Sequence variants of a minibinder against a Fido domain protein

The target was a Fido domain-containing protein from the Terrabacteria group. Its binding site was a largely helical, alanine-rich surface with neighboring loops and several charged side chains.

Target sequence: MIVYLDEDDLVAAATAFLGHPPAVRDFGLLSSALARPAASMYGVEAYPALDEKAAALLLSVTKNHALIDGNKRLGWVAVRLFYALNGVRLVMPQDTAYALVVGVAAGEIDDVETVARRLAEHVVRRES

Starting minibinder, 91 residues: SELKEKIKRVIREAIAVTQRLLAESSDREERRALKTWIALWREYYRKADAMDVAENKKTFIVMLTIVALVMEKLDPELAPKVDRVIDEVLQ

In silico complex, binder last:
Amino acid sequence: MIVYLDEDDLVAAATAFLGHPPAVRDFGLLSSALARPAASMYGVEAYPALDEKAAALLLSVTKNHALIDGNKRLGWVAVRLFYALNGVRLVMPQDTAYALVVGVAAGEIDDVETVARRLAEHVVRRES
Amino acid sequence: SELKEKIKRVIREAIAVTQRLLAESSDREERRALKTWIALWREYYRKADAMDVAENKKTFIVMLTIVALVMEKLDPELAPKVDRVIDEVLQ
Repeated sequence: MIVYLDEDDLVAAATAFLGHPPAVRDFGLLSSALARPAASMYGVEAYPALDEKAAALLLSVTKNHALIDGNKRLGWVAVRLFYALNGVRLVMPQDTAYALVVGVAAGEIDDVETVARRLAEHVVRRES
Repeated sequence: SELKEKIKRVIREAIAVTQRLLAESSDREERRALKTWIALWREYYRKADAMDVAENKKTFIVMLTIVALVMEKLDPELAPKVDRVIDEVLQ
């Protein structure tokens, strides 16, 4: 069973990386981004694989612009939290992660398949 | 509750590390962030003390992951220790 993030999770994460509570411009956009990984149509998931769900999350959080500031970093942290909740660790070099997030924000990388492939290259299954 | 005690211990270590950095910092923005993190870790410690781990796995994983993310920058030796505790919660 996939474990999904909620609004409180993202607000806590944003507080941590900003060093202060985030200024949320639009909570509706935040909720919309959080719902994207579980999106389905006619009982069929739009994003069935874990890496596809993580990619959808990165794209929607980064591009929805729900915060006044920090949306790119929020997208990155959201993906790390999402993987952690599902027993996976994302180990991506900082400059690689930065390039991915900037490319997403600029619209240069805008498809789930491409983002999922790049994330999958840096996923390590957590030992249990 | 051996796992609960491990969780409380790594959060207490994060508090100690962050407090030490605050005592050494003179930068206004850095001090503000350090104070925010200390307040957050203290709240996490309180929650960890009050809650059953098995009944609240999601909450613990989120809290611990946030601690690990910040410690990757503040104390890279503590961050892997927190990660290992996350692994135990996931079991």

Every structure and every shift in binding described here was computed, not measured. In the starting model, the binder's helix 2 lay against target A16 and G19. Helix 3 crossed the nonpolar patch formed by target A12, A13, L81, A84 and L85, and helix 4 reached target R126 near the C-terminus.

Design 1 carried L90->M and was predicted to bind about as well as the start. On binder helix 4, leucine had rested against target G87, whereas methionine only grazed the stretch from A84 to G87. The more flexible chain apparently found nothing extra to hold, and the start remained the running best.

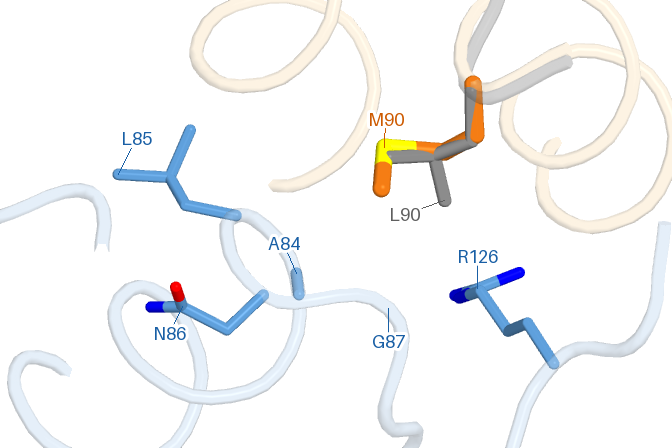
L90->M near target A84, L85, N86 and G87, with the old side chain gray, the new one orange and target residues blue. Dashes in these pictures mark polar contacts in a single prediction; some don't hold up in repeat predictions, and the text doesn't count them.

Design 2, I61->V, also tied with the start in silico. Valine is a carbon shorter, but from binder helix 3 it still reached target A84 and L85, which may explain the tolerance. Binder L90 lost its contact with target G87, and the change was not kept.

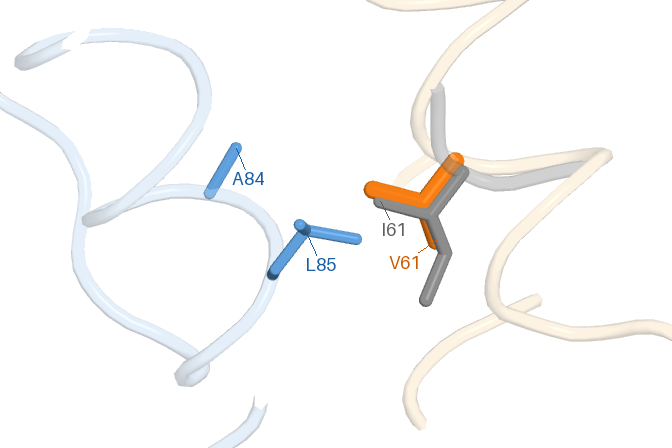
I61->V beside target A84 and L85.

With L69->Y, design 3 left predicted binding essentially unchanged. This helix 3 side chain traded target R80 for F17 and V77, plausible neighbors for an aromatic ring, and binder R32 picked up target H20. The new contacts brought no net advantage, so leucine stayed.

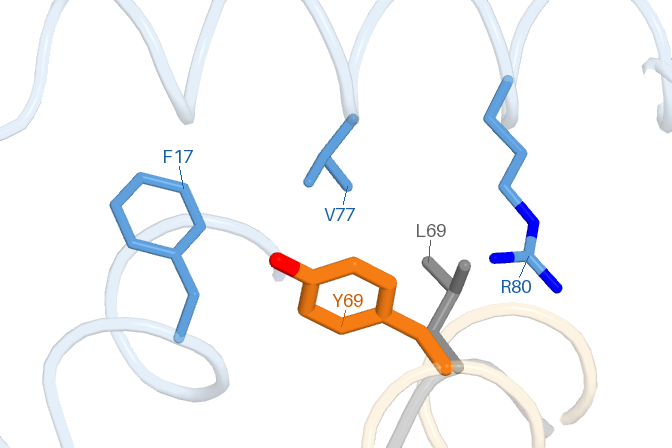
L69->Y with target F17, V77 and R80.

Design 4 combined A50->R + I66->L and was predicted to bind far better than the start. Binder position 50, on helix 2, had no consistent target contact before or after. On helix 3, L66 kept isoleucine's contacts with target A12 and A13 and added A16. Binder W37 also settled against target G19, and binder V70 against target A16. Leucine branches farther from the backbone and may fit these small alanines more closely, although neither change was tested alone. Both went into the new running best.

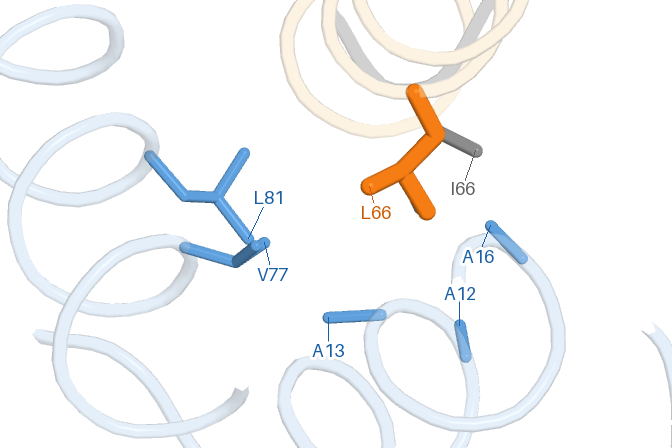
I66->L among target A12, A13, A16, V77 and L81.

Design 5, K58->E + Q91->W, underperformed the running best by a wide margin in silico. On binder helix 3, K58 had formed salt bridges with target D6 and D9 and a hydrogen bond to the Y4 backbone. Glutamate retained only the packing against target V3 and L85. The binder's terminal residue 91 switched from target S128 to R126, and binder D83 lost its salt bridge to target R89. A negative charge beside aspartates is a likely liability, but the tryptophan may have contributed too. Both were dropped.

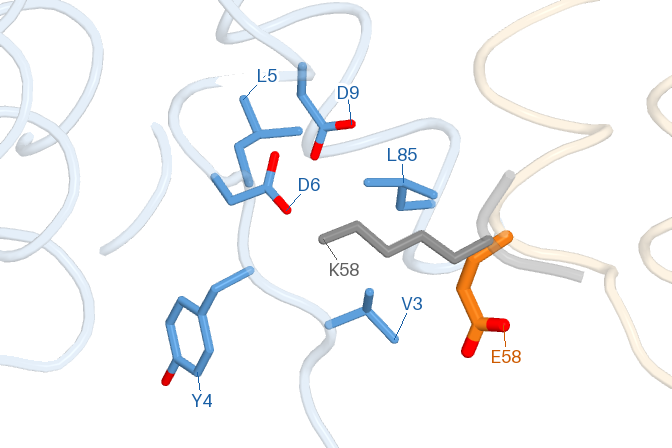
K58->E with target V3, Y4, D6, D9 and L85.

R32->H made design 6 a poorer predicted binder. From binder helix 2, arginine had lain against target H20, while histidine only skimmed G19 and H20. The shorter side chain may be less suited to reaching that loop, and arginine was retained.

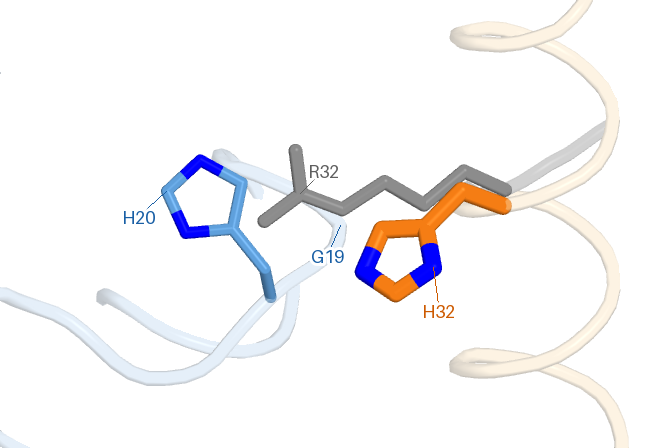
R32->H near target G19 and H20.

L40->M made design 7 a better predicted binder. Leucine on binder helix 2 had been only in marginal contact with target A16, whereas methionine packed against T15 and A16. Its longer, unbranched chain probably spanned the gap between the helices more easily. This became the running best, with M40 joining R50 and L66 in the binder.

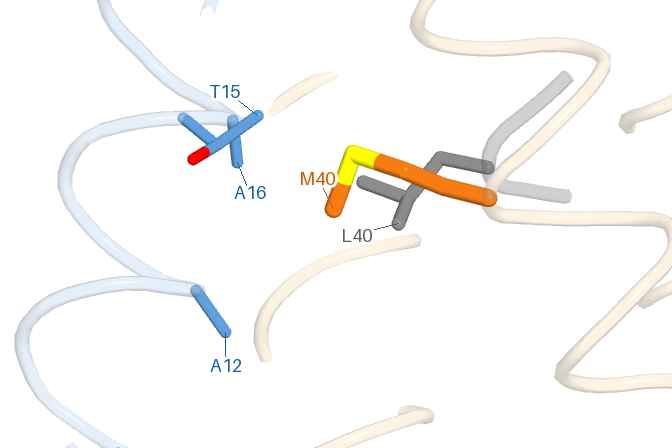
L40->M facing target A12, T15 and A16.

Design 8 paired M40->L + V62->W and was predicted to bind far worse. Restoring leucine gave up target T15. On binder helix 3, V62 had touched target L85, while tryptophan spread over D9, A12, A13 and L81. Binder L69 gained target R80, but binder R32 left target H20, and binder K58 lost its salt bridges to target D6 and D9. The reversal undid an earlier gain, and the size of the drop suggests that the bulky ring added a penalty by disturbing that lysine. Design 7 stayed ahead.

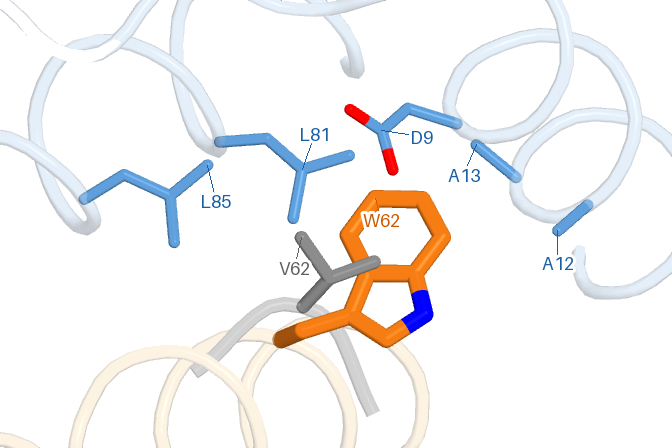
V62->W among target D9, A12, A13, L81 and L85.

Design 9, Y44->R + D87->Y, underperformed in silico. Y44 on binder helix 2 had just brushed target A12, and arginine found no lasting partner. On helix 4, D87 had paired with target R89 and R126, whereas tyrosine merely leaned on R126. Binder D83 also lost its salt bridges to those arginines and its backbone hydrogen bond with target R126. Lost charge pairing is a reasonable explanation, though the changes were not separated. Neither was kept.

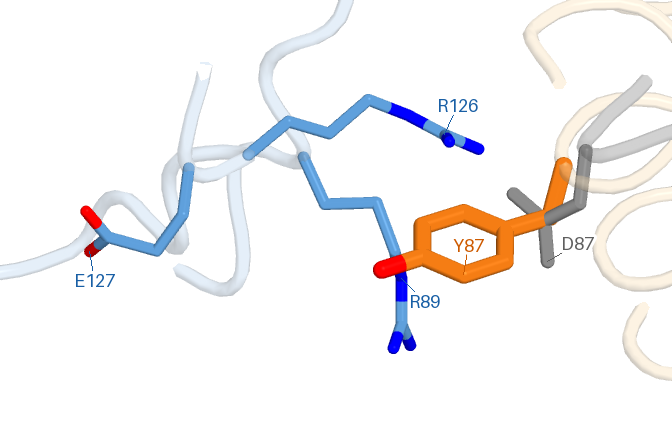
D87->Y with target R89, R126 and E127.

Design 10 introduced A33->V and was predicted to bind worse. Either side chain on binder helix 2 touched target G19, but with valine, binder R32, W37 and V70 lost their packing against target H20, G19 and A16, respectively. The branched side chain may have propped the helix away from a closely fitting loop. Alanine stayed.

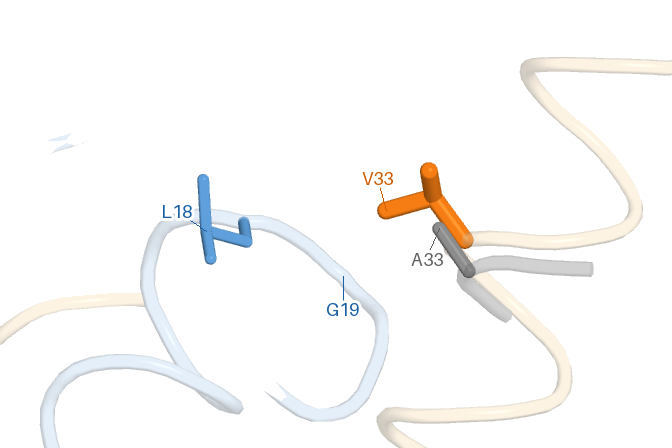
A33->V beside target L18 and G19.

For design 11, R32->K, the prediction was level with the running best. Lysine gave up arginine's contact with target H20 and only grazed G19, while binder V62 gained target L81. Packing on target H20 was therefore dispensable here, so histidine's earlier deficit may instead reflect the loss of a long, positively charged chain. The change was not adopted.

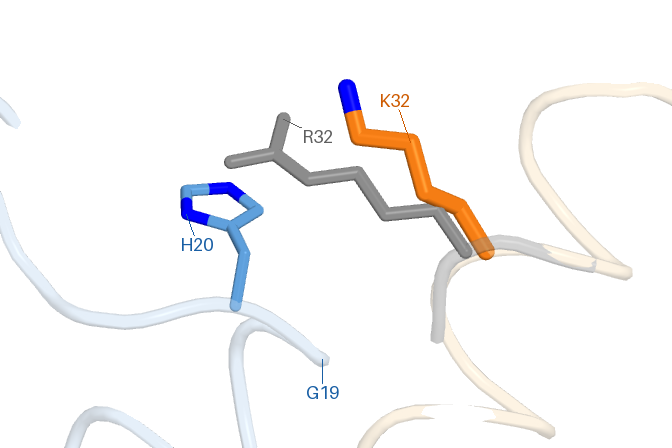
R32->K near target G19 and H20.

Design 12 repeated I61->V, now on design 7, and was predicted to bind neither better nor worse. Valine again preserved the contacts with target A84 and L85, while binder L90 came away from target G87 and R126. Either branched residue seemed adequate, and isoleucine remained.

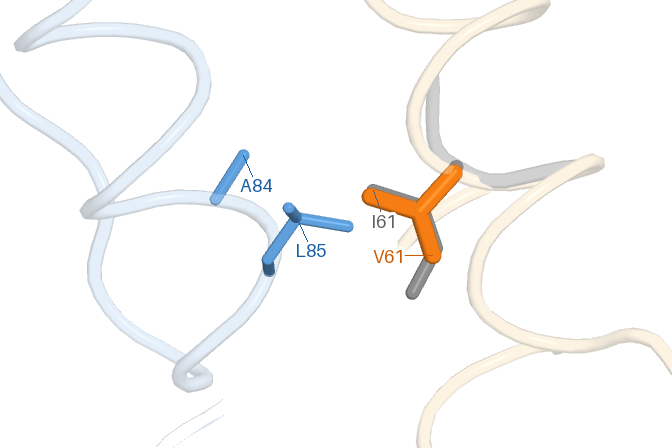
I61->V with target A84 and L85.

Design 13, V62->Y + I86->W, was a far poorer predicted binder. Tyrosine contacted target D9 and L81 in place of L85, and on helix 4, tryptophan exchanged target R126 for A84, G87 and R89. Binder T65 gained target A84, but binder M40 left target T15, and binder K58 lost its hydrogen bond to target Y4 and its salt bridge to D6. As in design 8, a ring at binder position 62 coincided with disruption of that lysine. Crowding is plausible, though the tryptophan could share the blame. Both changes were discarded.

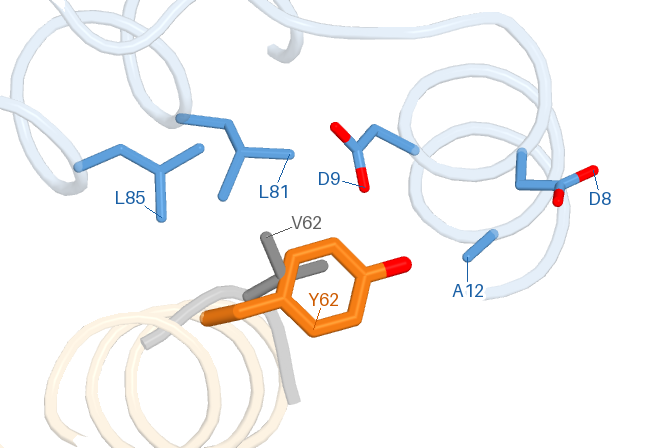
V62->Y among target D8, D9, A12, L81 and L85.

K58->R + D87->E, in design 14, roughly matched the running best in silico. Each replacement kept its charge and its partners, including target D6 and D9 for binder R58, and target R89 and R126 for binder E87. Binder D83 lost its links to those arginines without an evident net cost. Charge seemed to matter more than exact length, and design 7 remained in place.

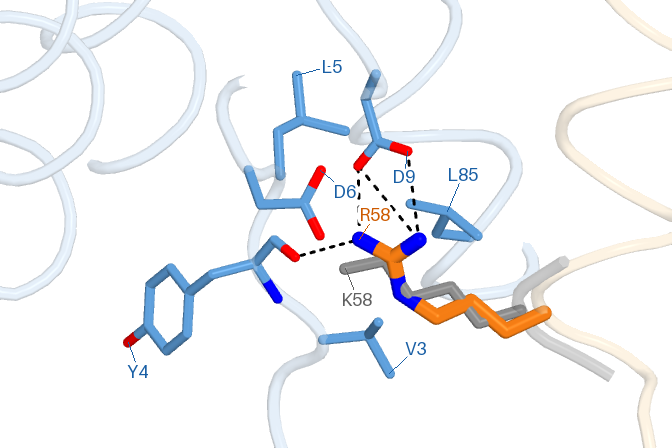
K58->R with target V3, Y4, D6, D9 and L85.

Design 15, R42->K + T65->F, outperformed the running best in silico. Neither residue at position 42 on binder helix 2 engaged the target consistently. On helix 3, threonine had contacted only target L81, whereas phenylalanine covered V77, R80 and L81. Binder D87 added packing against target R126, E127 and S128, while binder M40 and L66 lost target T15 and L81, respectively. The ring plausibly buried more nonpolar surface, although its effect was not isolated. Both changes were carried forward.

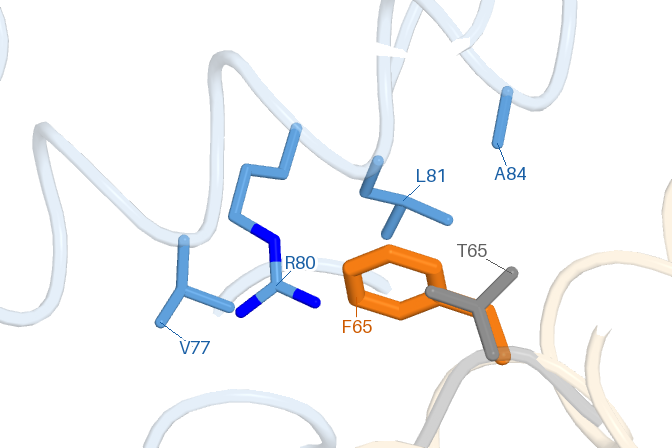
T65->F facing target V77, R80, L81 and A84.

Design 16 carried L69->M + E72->W and was predicted to bind about as well as design 15. On binder helix 3, methionine added target A16 and F17 to leucine's contact with V77, while tryptophan gave up glutamate's salt bridge to target R80 and found no stable replacement. Binder M40 and V62 gained target T15 and L81, but binder I61, F65 and D87 lost packing against target A84, V77 and R126, respectively. Gains and losses may have cancelled, and neither change was kept.

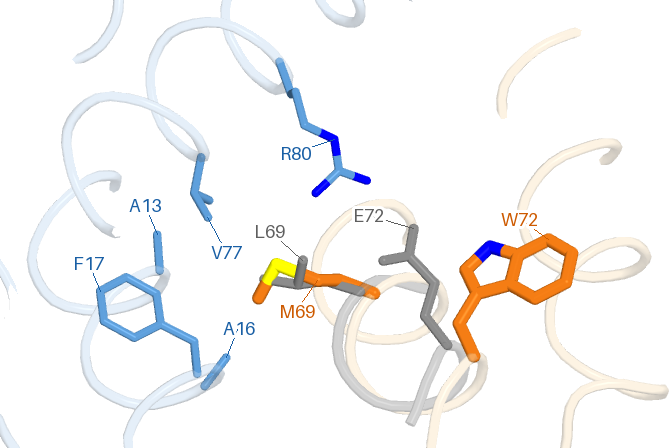
L69->M + E72->W with target A13, A16, F17, V77 and R80.

The best overall was design 15, carrying L40->M + R42->K + A50->R + T65->F + I66->L. It was predicted to bind far better than the start, and its interface was modelled with confidence.

Final sequence: SELKEKIKRVIREAIAVTQRLLAESSDREERRALKTWIAMWKEYYRKADRMDVAENKKTFIVMLFLVALVMEKLDPELAPKVDRVIDEVLQ

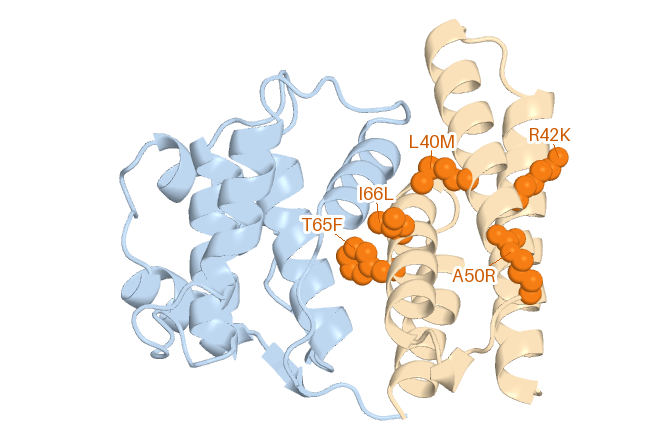
The whole final complex, with the target pale blue, the binder pale orange and side chains that differ from the start as orange spheres.

Against this target, the predictions favor a fitted nonpolar center. That means methionine at binder position 40 reaching target A16, leucine at 66 over target A12, A13 and A16, and phenylalanine at 65 against target V77, R80 and L81. Only the methionine's benefit was shown in isolation. Binder position 61 accepts isoleucine or valine, and positions 69 and 90 allow some variation. Beside target G19 and H20, the models favor a small alanine at binder position 33 and arginine or lysine at 32, while binder T36 and W37 hydrogen-bond to the target backbone.

Around that center, the predictions favor complementary charges: lysine or arginine at binder position 58 for target D6 and D9, and aspartate or glutamate at 87 for target R89 and R126. They argue against histidine at binder position 32 and valine at 33. On the less direct evidence of paired changes, they also disfavor reversing the charge at 58, removing it at 87, or placing a large aromatic ring at 62.